How do you get a small helical protein to hold on to a patch of mostly greasy side chains while satisfying the polar groups among them? That is the problem at this largely helical site on a polymerase nucleotidyl transferase domain-containing protein from candidate phyla bacteria.

The target: MRKINETEIKGKDLEPIFELKKRLKEEFPDVGIILYGSKVRGDDEEFSDIDLLILLDGEINSKLKEKVIGIAYDVELKYDVVFSIIVENREFWNSPLAETMPLHWNIDKEGVLL

The starting 64-residue minibinder: QSEEELLAKIFKKVYELLIKKGLTDLESAIDILREVVKEYTDDEDIPNKAIELFAKYFERYFKV

Here is the predicted structure of the unmutated complex.
């Protein structure tokens, strides 16, 4: 995976992405945040979603997902962007089973660790 | 080999076949999964475990 400064991400998307990273790290210090999809590839349309994988330790229940989505929603409103968020357990994401999935293949190829 | 490694091999084969055949629905995926499991194990407990686990993640991670 690459660092964000090694990508062709449009400048208008950088500020909301870094703001989201800041807020998520404040709530979840060990959070993993991976950007993928059209924004990383540079083939995005003007209003394409910003695709993010959020990795956290422990059980990924509905309350945890709602908290992550709520933080993201505040950033969406502030910057007029749309995030598409998957929240997943870090240990599962690093497992052999997760590696079999096409989304995992795509993120391995193009993902940007924030 | 561990059960997780066995299931990973099975799931990888299933996803490869789904992509090759252009199939995207869970029912087709489960039909393929039942046949693929037979190629990898005779353990009668594995098919149901595989179906349950596969279905849990299918819709989230196959819609790319």

All structures and effects here come from computational prediction, not measurement. Mutations are always in the binder, and each design is built on and compared with the best so far, which I call the reference.

The first design, A to V at position 8 with K to R at position 12, is expected to strengthen the complex. Both sit in helix 1. A8 reaches only the target's P96, whereas branched V8 covers P96, L97 and T100, and R12 just grazes the T100 that K12 rested against. Better filling by valine is a plausible cause, though the mutations come together. This becomes the reference.

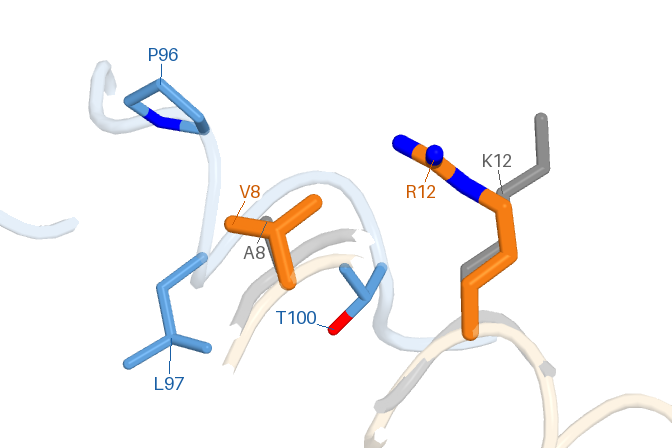
A to V at position 8 and K to R at position 12 beside P96, L97 and T100, with old side chains gray, new ones orange and target residues blue. Each close-up shows one of several predicted models, with close polar atoms joined by dashes; some don't hold up in repeat predictions, and the text doesn't count them.

With L to N at position 7 and Y to E at position 57, the predicted interface becomes far weaker. No reliable pose emerges, and the pair is dropped. L7 only brushes the target's L97, but Y57, in helix 3, lies against its F92 and M101, probably poor company for a carboxylate.

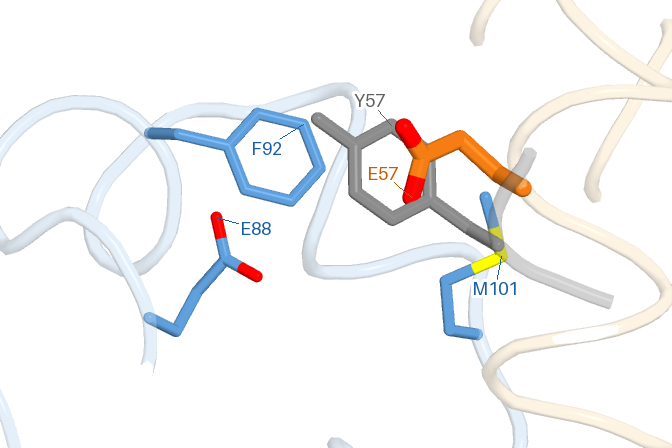
Y to E at position 57, with target E88, F92 and M101.

Set against the reference, V to A at position 8 with F to S at position 62 is inferior in modelled binding. Alanine gives up the target's L97 and T100, while serine, in the binder's closing loop, scarcely reaches the target's P102, where the ring sat. Both remove nonpolar surface, and neither is kept.

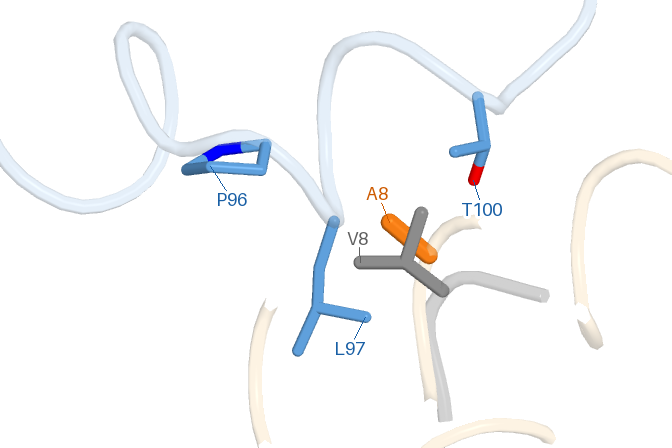
V to A at position 8, with target P96, L97 and T100.

Predicted binding for E to V at position 4 plus Y to D at position 15 is far worse than the reference's. The binder cannot be placed with confidence. E4 is peripheral, but Y15, further along helix 1, covers the target's T100, M101 and P102, so I suspect the cost lies in trading that ring for a short, charged group.

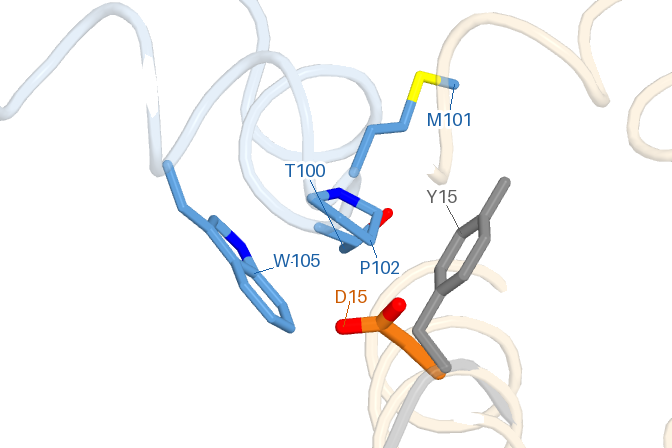
Y to D at position 15, overlaid on the earlier pose, with target T100, M101, P102 and W105.

Combining E to V at position 4, Y to H at position 15 and I to L at position 19 appears to impair predicted binding. V4 settles on the target's P96. However, the smaller, more polar H15 exchanges target T100 and M101 for W105, which position 19 now releases, and the binder's Y61 loses its backbone hydrogen bond to target L103. The reference stands.

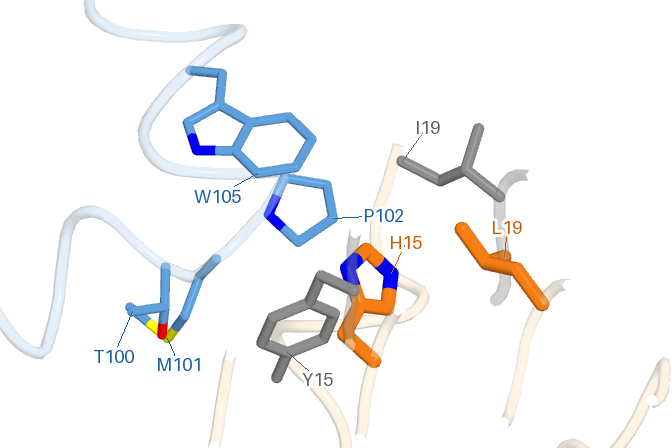
Y to H at position 15 and I to L at position 19, with target T100, M101, P102 and W105.

Applied together, L to I at position 7, F to M at position 11 and R to K at position 12 strongly disfavor computed binding. There is no dependable pose to inspect. Lysine was already in the starting design, so suspicion falls more on losing the flat F11 ring from the target's L97 and T100, which flexible methionine may cover poorly.

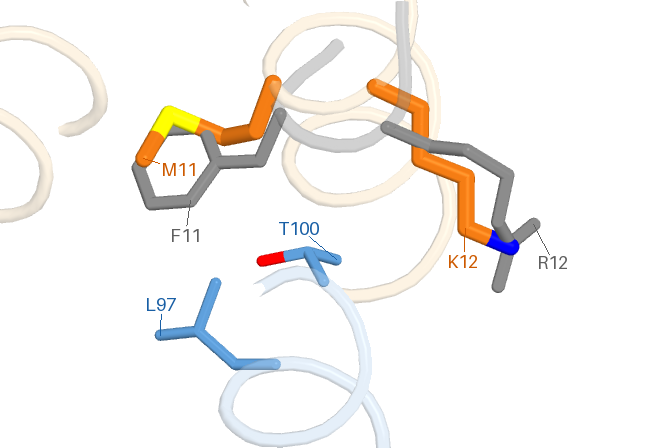
F to M at position 11 and R to K at position 12, with target L97 and T100.

D to N at position 31 is expected to leave the complex about as stable as before. Neither the acid nor the amide makes lasting contact with the target from this spot in helix 2, so D31 stays.

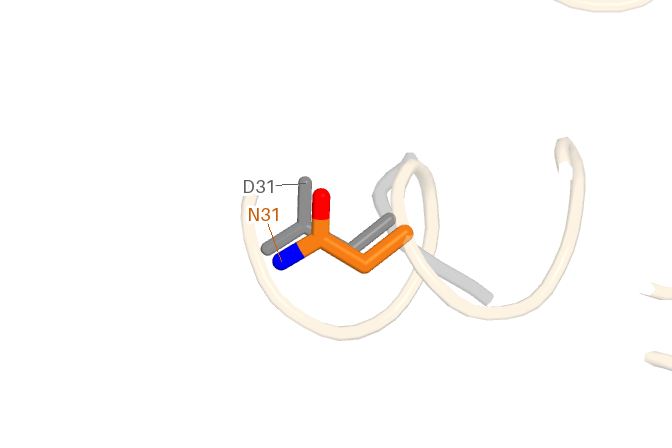
D to N at position 31, with no target residue near enough to draw.

Under Y to F at position 15, E to R at position 16 and R to K at position 60, the modelled interface becomes stronger. F15 keeps the target's M101 and P102 and swaps T100 for W105, which R16 also reaches, unlike E16. In helix 3, K60 retains the contact with target I86 and the salt bridge to E88, adds a hydrogen bond to the V87 backbone, and avoids arginine's closeness to the target's positive K65. Both packing and reduced repulsion could contribute. All three enter the reference.

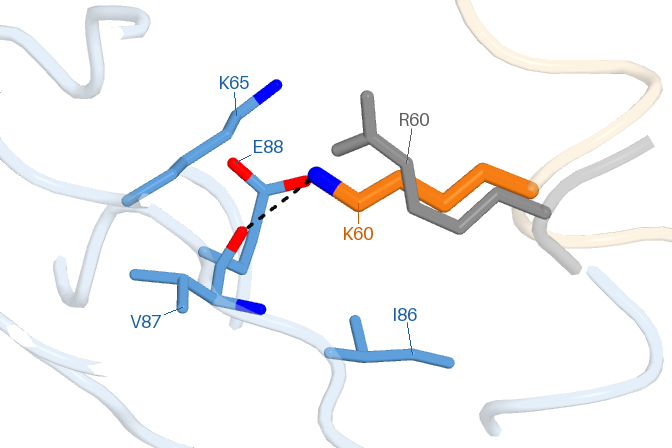
R to K at position 60, with target K65, I86, V87 and E88.

Compared with this new reference, Y to F at position 57 with F to M at position 62 is predicted to bind less well. F57 still meets the target's F92 and M101, and M62 still meets its P102, so the contacts do not explain the decline.

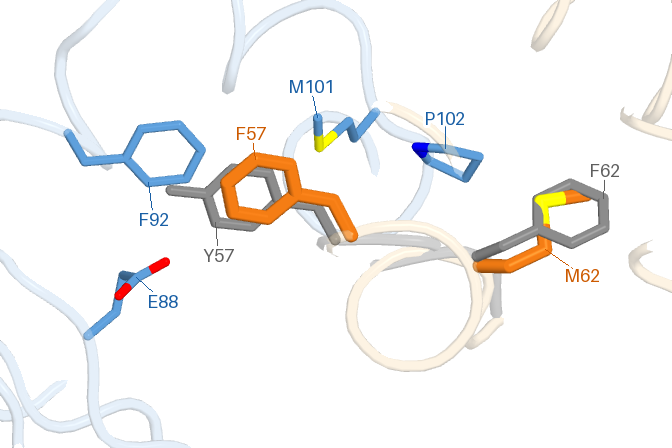
Y to F at position 57 and F to M at position 62, with target E88, F92, M101 and P102.

For E to Y at position 4, R to K at position 16 and F to L at position 62, computed binding is about equal to the reference's. Where E4 skimmed the target's P96, Y4 lies on P96 and L97 and hydrogen bonds to the L97 backbone. Meanwhile K16 hardly reaches target W105 and L62 lets go of P102. Gains and losses may cancel, and nothing is carried forward.

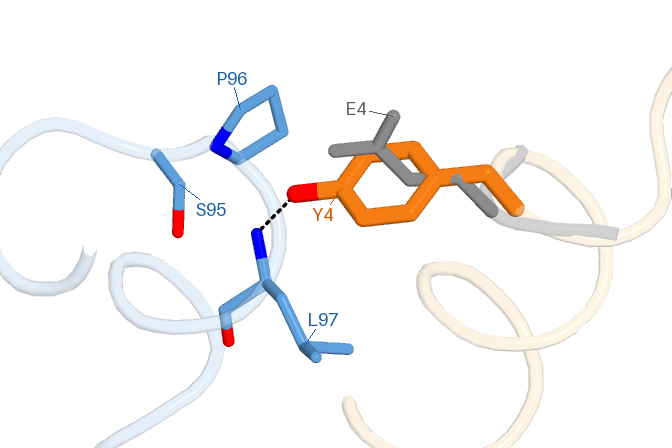
E to Y at position 4, with target S95, P96 and L97.

E to A at position 4, F to L at position 15 and Y to H at position 61 appear to impair modelled binding severely. The pose becomes uncertain. In the reference, Y61 of helix 3 nestles among the target's F92, W93, M101 and L103 and hydrogen bonds to E88. Histidine probably cannot fill that space, though losing the F15 ring may matter too.

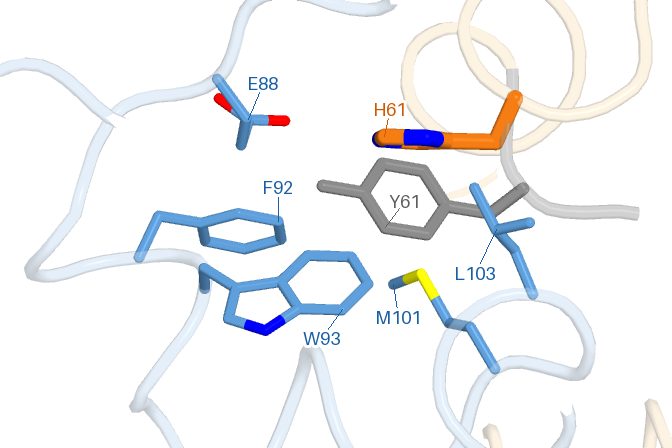
Y to H at position 61, overlaid on the earlier pose, with target E88, F92, W93, M101 and L103.

Introduced into the reference, L to Q at position 7 and F to L at position 11 heavily disfavor predicted binding. Again no convincing pose results. F11 by now spans the target's L97, T100 and M101, and hydrophobicity alone may not replace its shape. Still, both designs that remove this ring also mutate L7, so its role is not isolated.

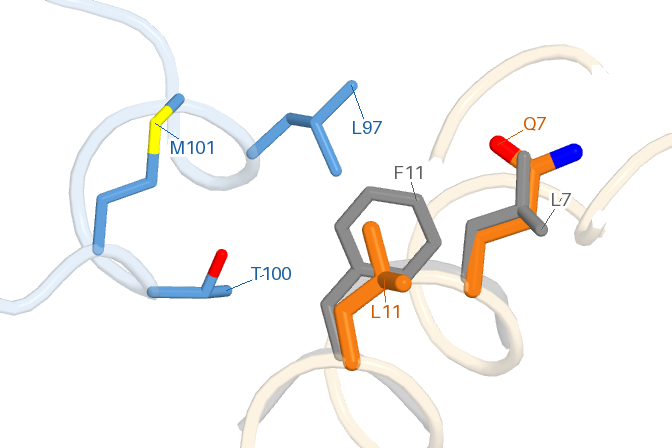
F to L at position 11 and L to Q at position 7, with target L97, T100 and M101.

F to Y at position 62 is expected to strengthen the complex. Either ring rests on the target's P102, a familiar aromatic and proline pairing. No new hydrogen bond appears, and the binder's L53 loses touch with target L97, so the contacts leave the gain unexplained. Y62 joins the reference.

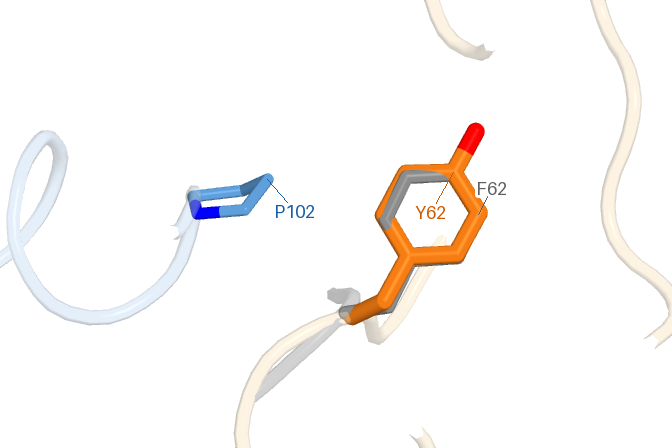
F to Y at position 62, with target P102.

With V to T at position 8, R to Y at position 16 and Y to F at position 57, the computed interface becomes much weaker. No trustworthy pose remains. Threonine would bring a hydroxyl to valine's seat on target P96, L97 and T100, while R16 has no stable contact left to lose. F57 has now featured in two poorer designs, never alone, so blame remains open.

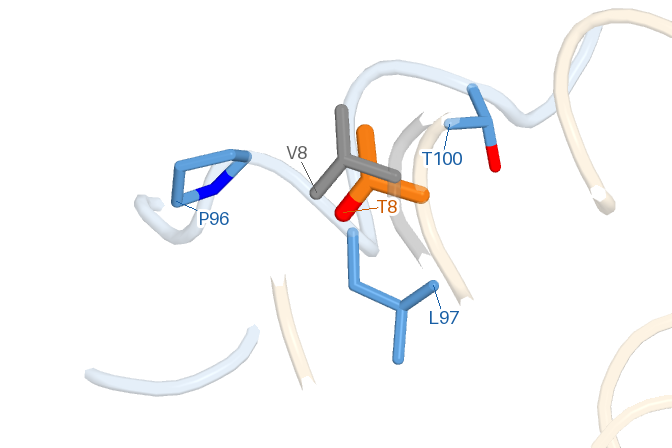
V to T at position 8, with target P96, L97 and T100.

Next to the reference, Y to N at position 61 is far inferior in predicted binding. Asparagine touches the target's M101 and P102 and hydrogen bonds to the L103 backbone, but forfeits F92, W93 and the bond to E88. As a lone mutation, this is the cleanest evidence for Y61, whose ring and hydroxyl seem to suit this mixed pocket.

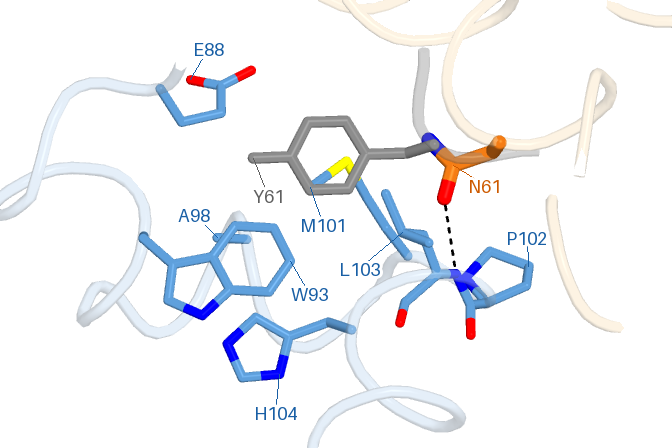
Y to N at position 61, with target residues including E88, W93, M101, P102 and L103.

Expected binding for F to Y at position 11 with Y to F at position 61 is far worse than the reference's. F61 keeps the ring contacts and backbone bond but cannot hydrogen bond to the target's E88, while Y11 holds target L97 and T100 but loses M101. Either the removed hydroxyl or the added one could be responsible, and neither mutation is kept.

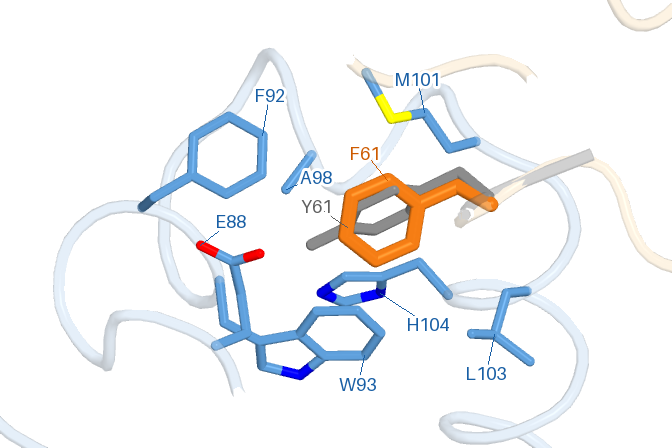
Y to F at position 61, with target residues including E88, F92, W93, M101 and L103.

I to V at position 32, P to L at position 47 and E to D at position 59 appear to improve predicted binding. None steadily touches the target before or after, although the binder's I19 regains target W105. Position 32 is in helix 2 and the others in helix 3, so the effect may be indirect, perhaps through how the helices settle together. All three are kept.

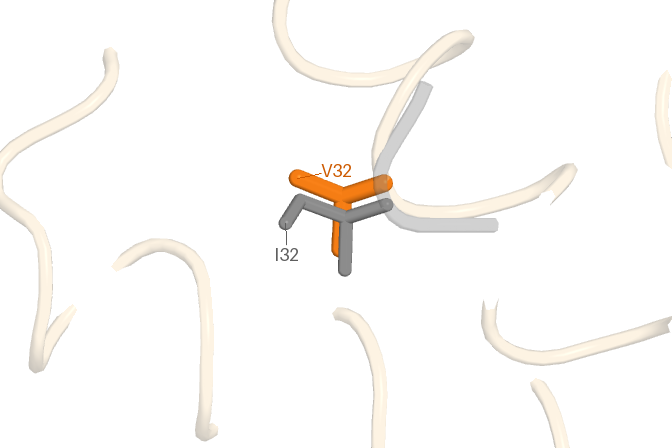
I to V at position 32, with no target residue near enough to draw.

That design is the best overall, with a confidently modelled interface and far better predicted binding than the start: QSEEELLVKIFRKVFRLLIKKGLTDLESAIDVLREVVKEYTDDEDILNKAIELFAKYFDKYYKV

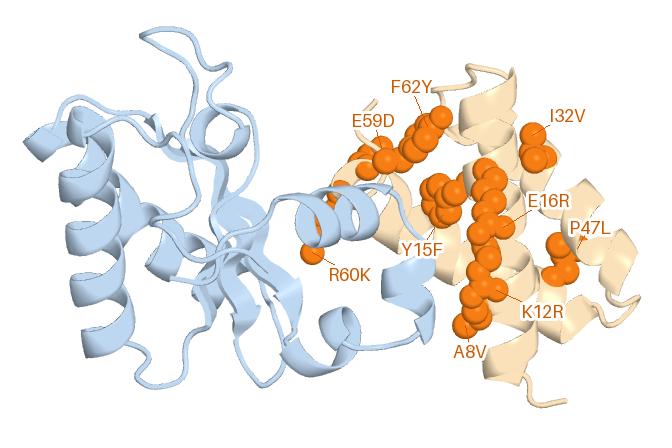
The final complex, with the target pale blue, the binder pale orange and side chains that differ from the start as orange spheres.

For this target, the predictions favor a nonpolar face on helix 1: valine at 8 against the target's P96, L97 and T100, phenylalanines at 11 and 15 along its L97 to P102 stretch, and isoleucine at 19 on W105. From helix 3 and the tail, they favor tyrosine at 57 on target F92 and M101, lysine at 60 by E88, and an aromatic at 62, preferably tyrosine, on P102. The best supported is tyrosine at 61, which combines packing with a hydrogen bond to target E88.

They disfavor shrinking these rings, putting acids at 15 or 57, and using alanine or threonine at 8, although most of that evidence comes from combined mutations. Even exchanging phenylalanine and tyrosine deserves care, since the preferred ring seems to differ from one position to the next.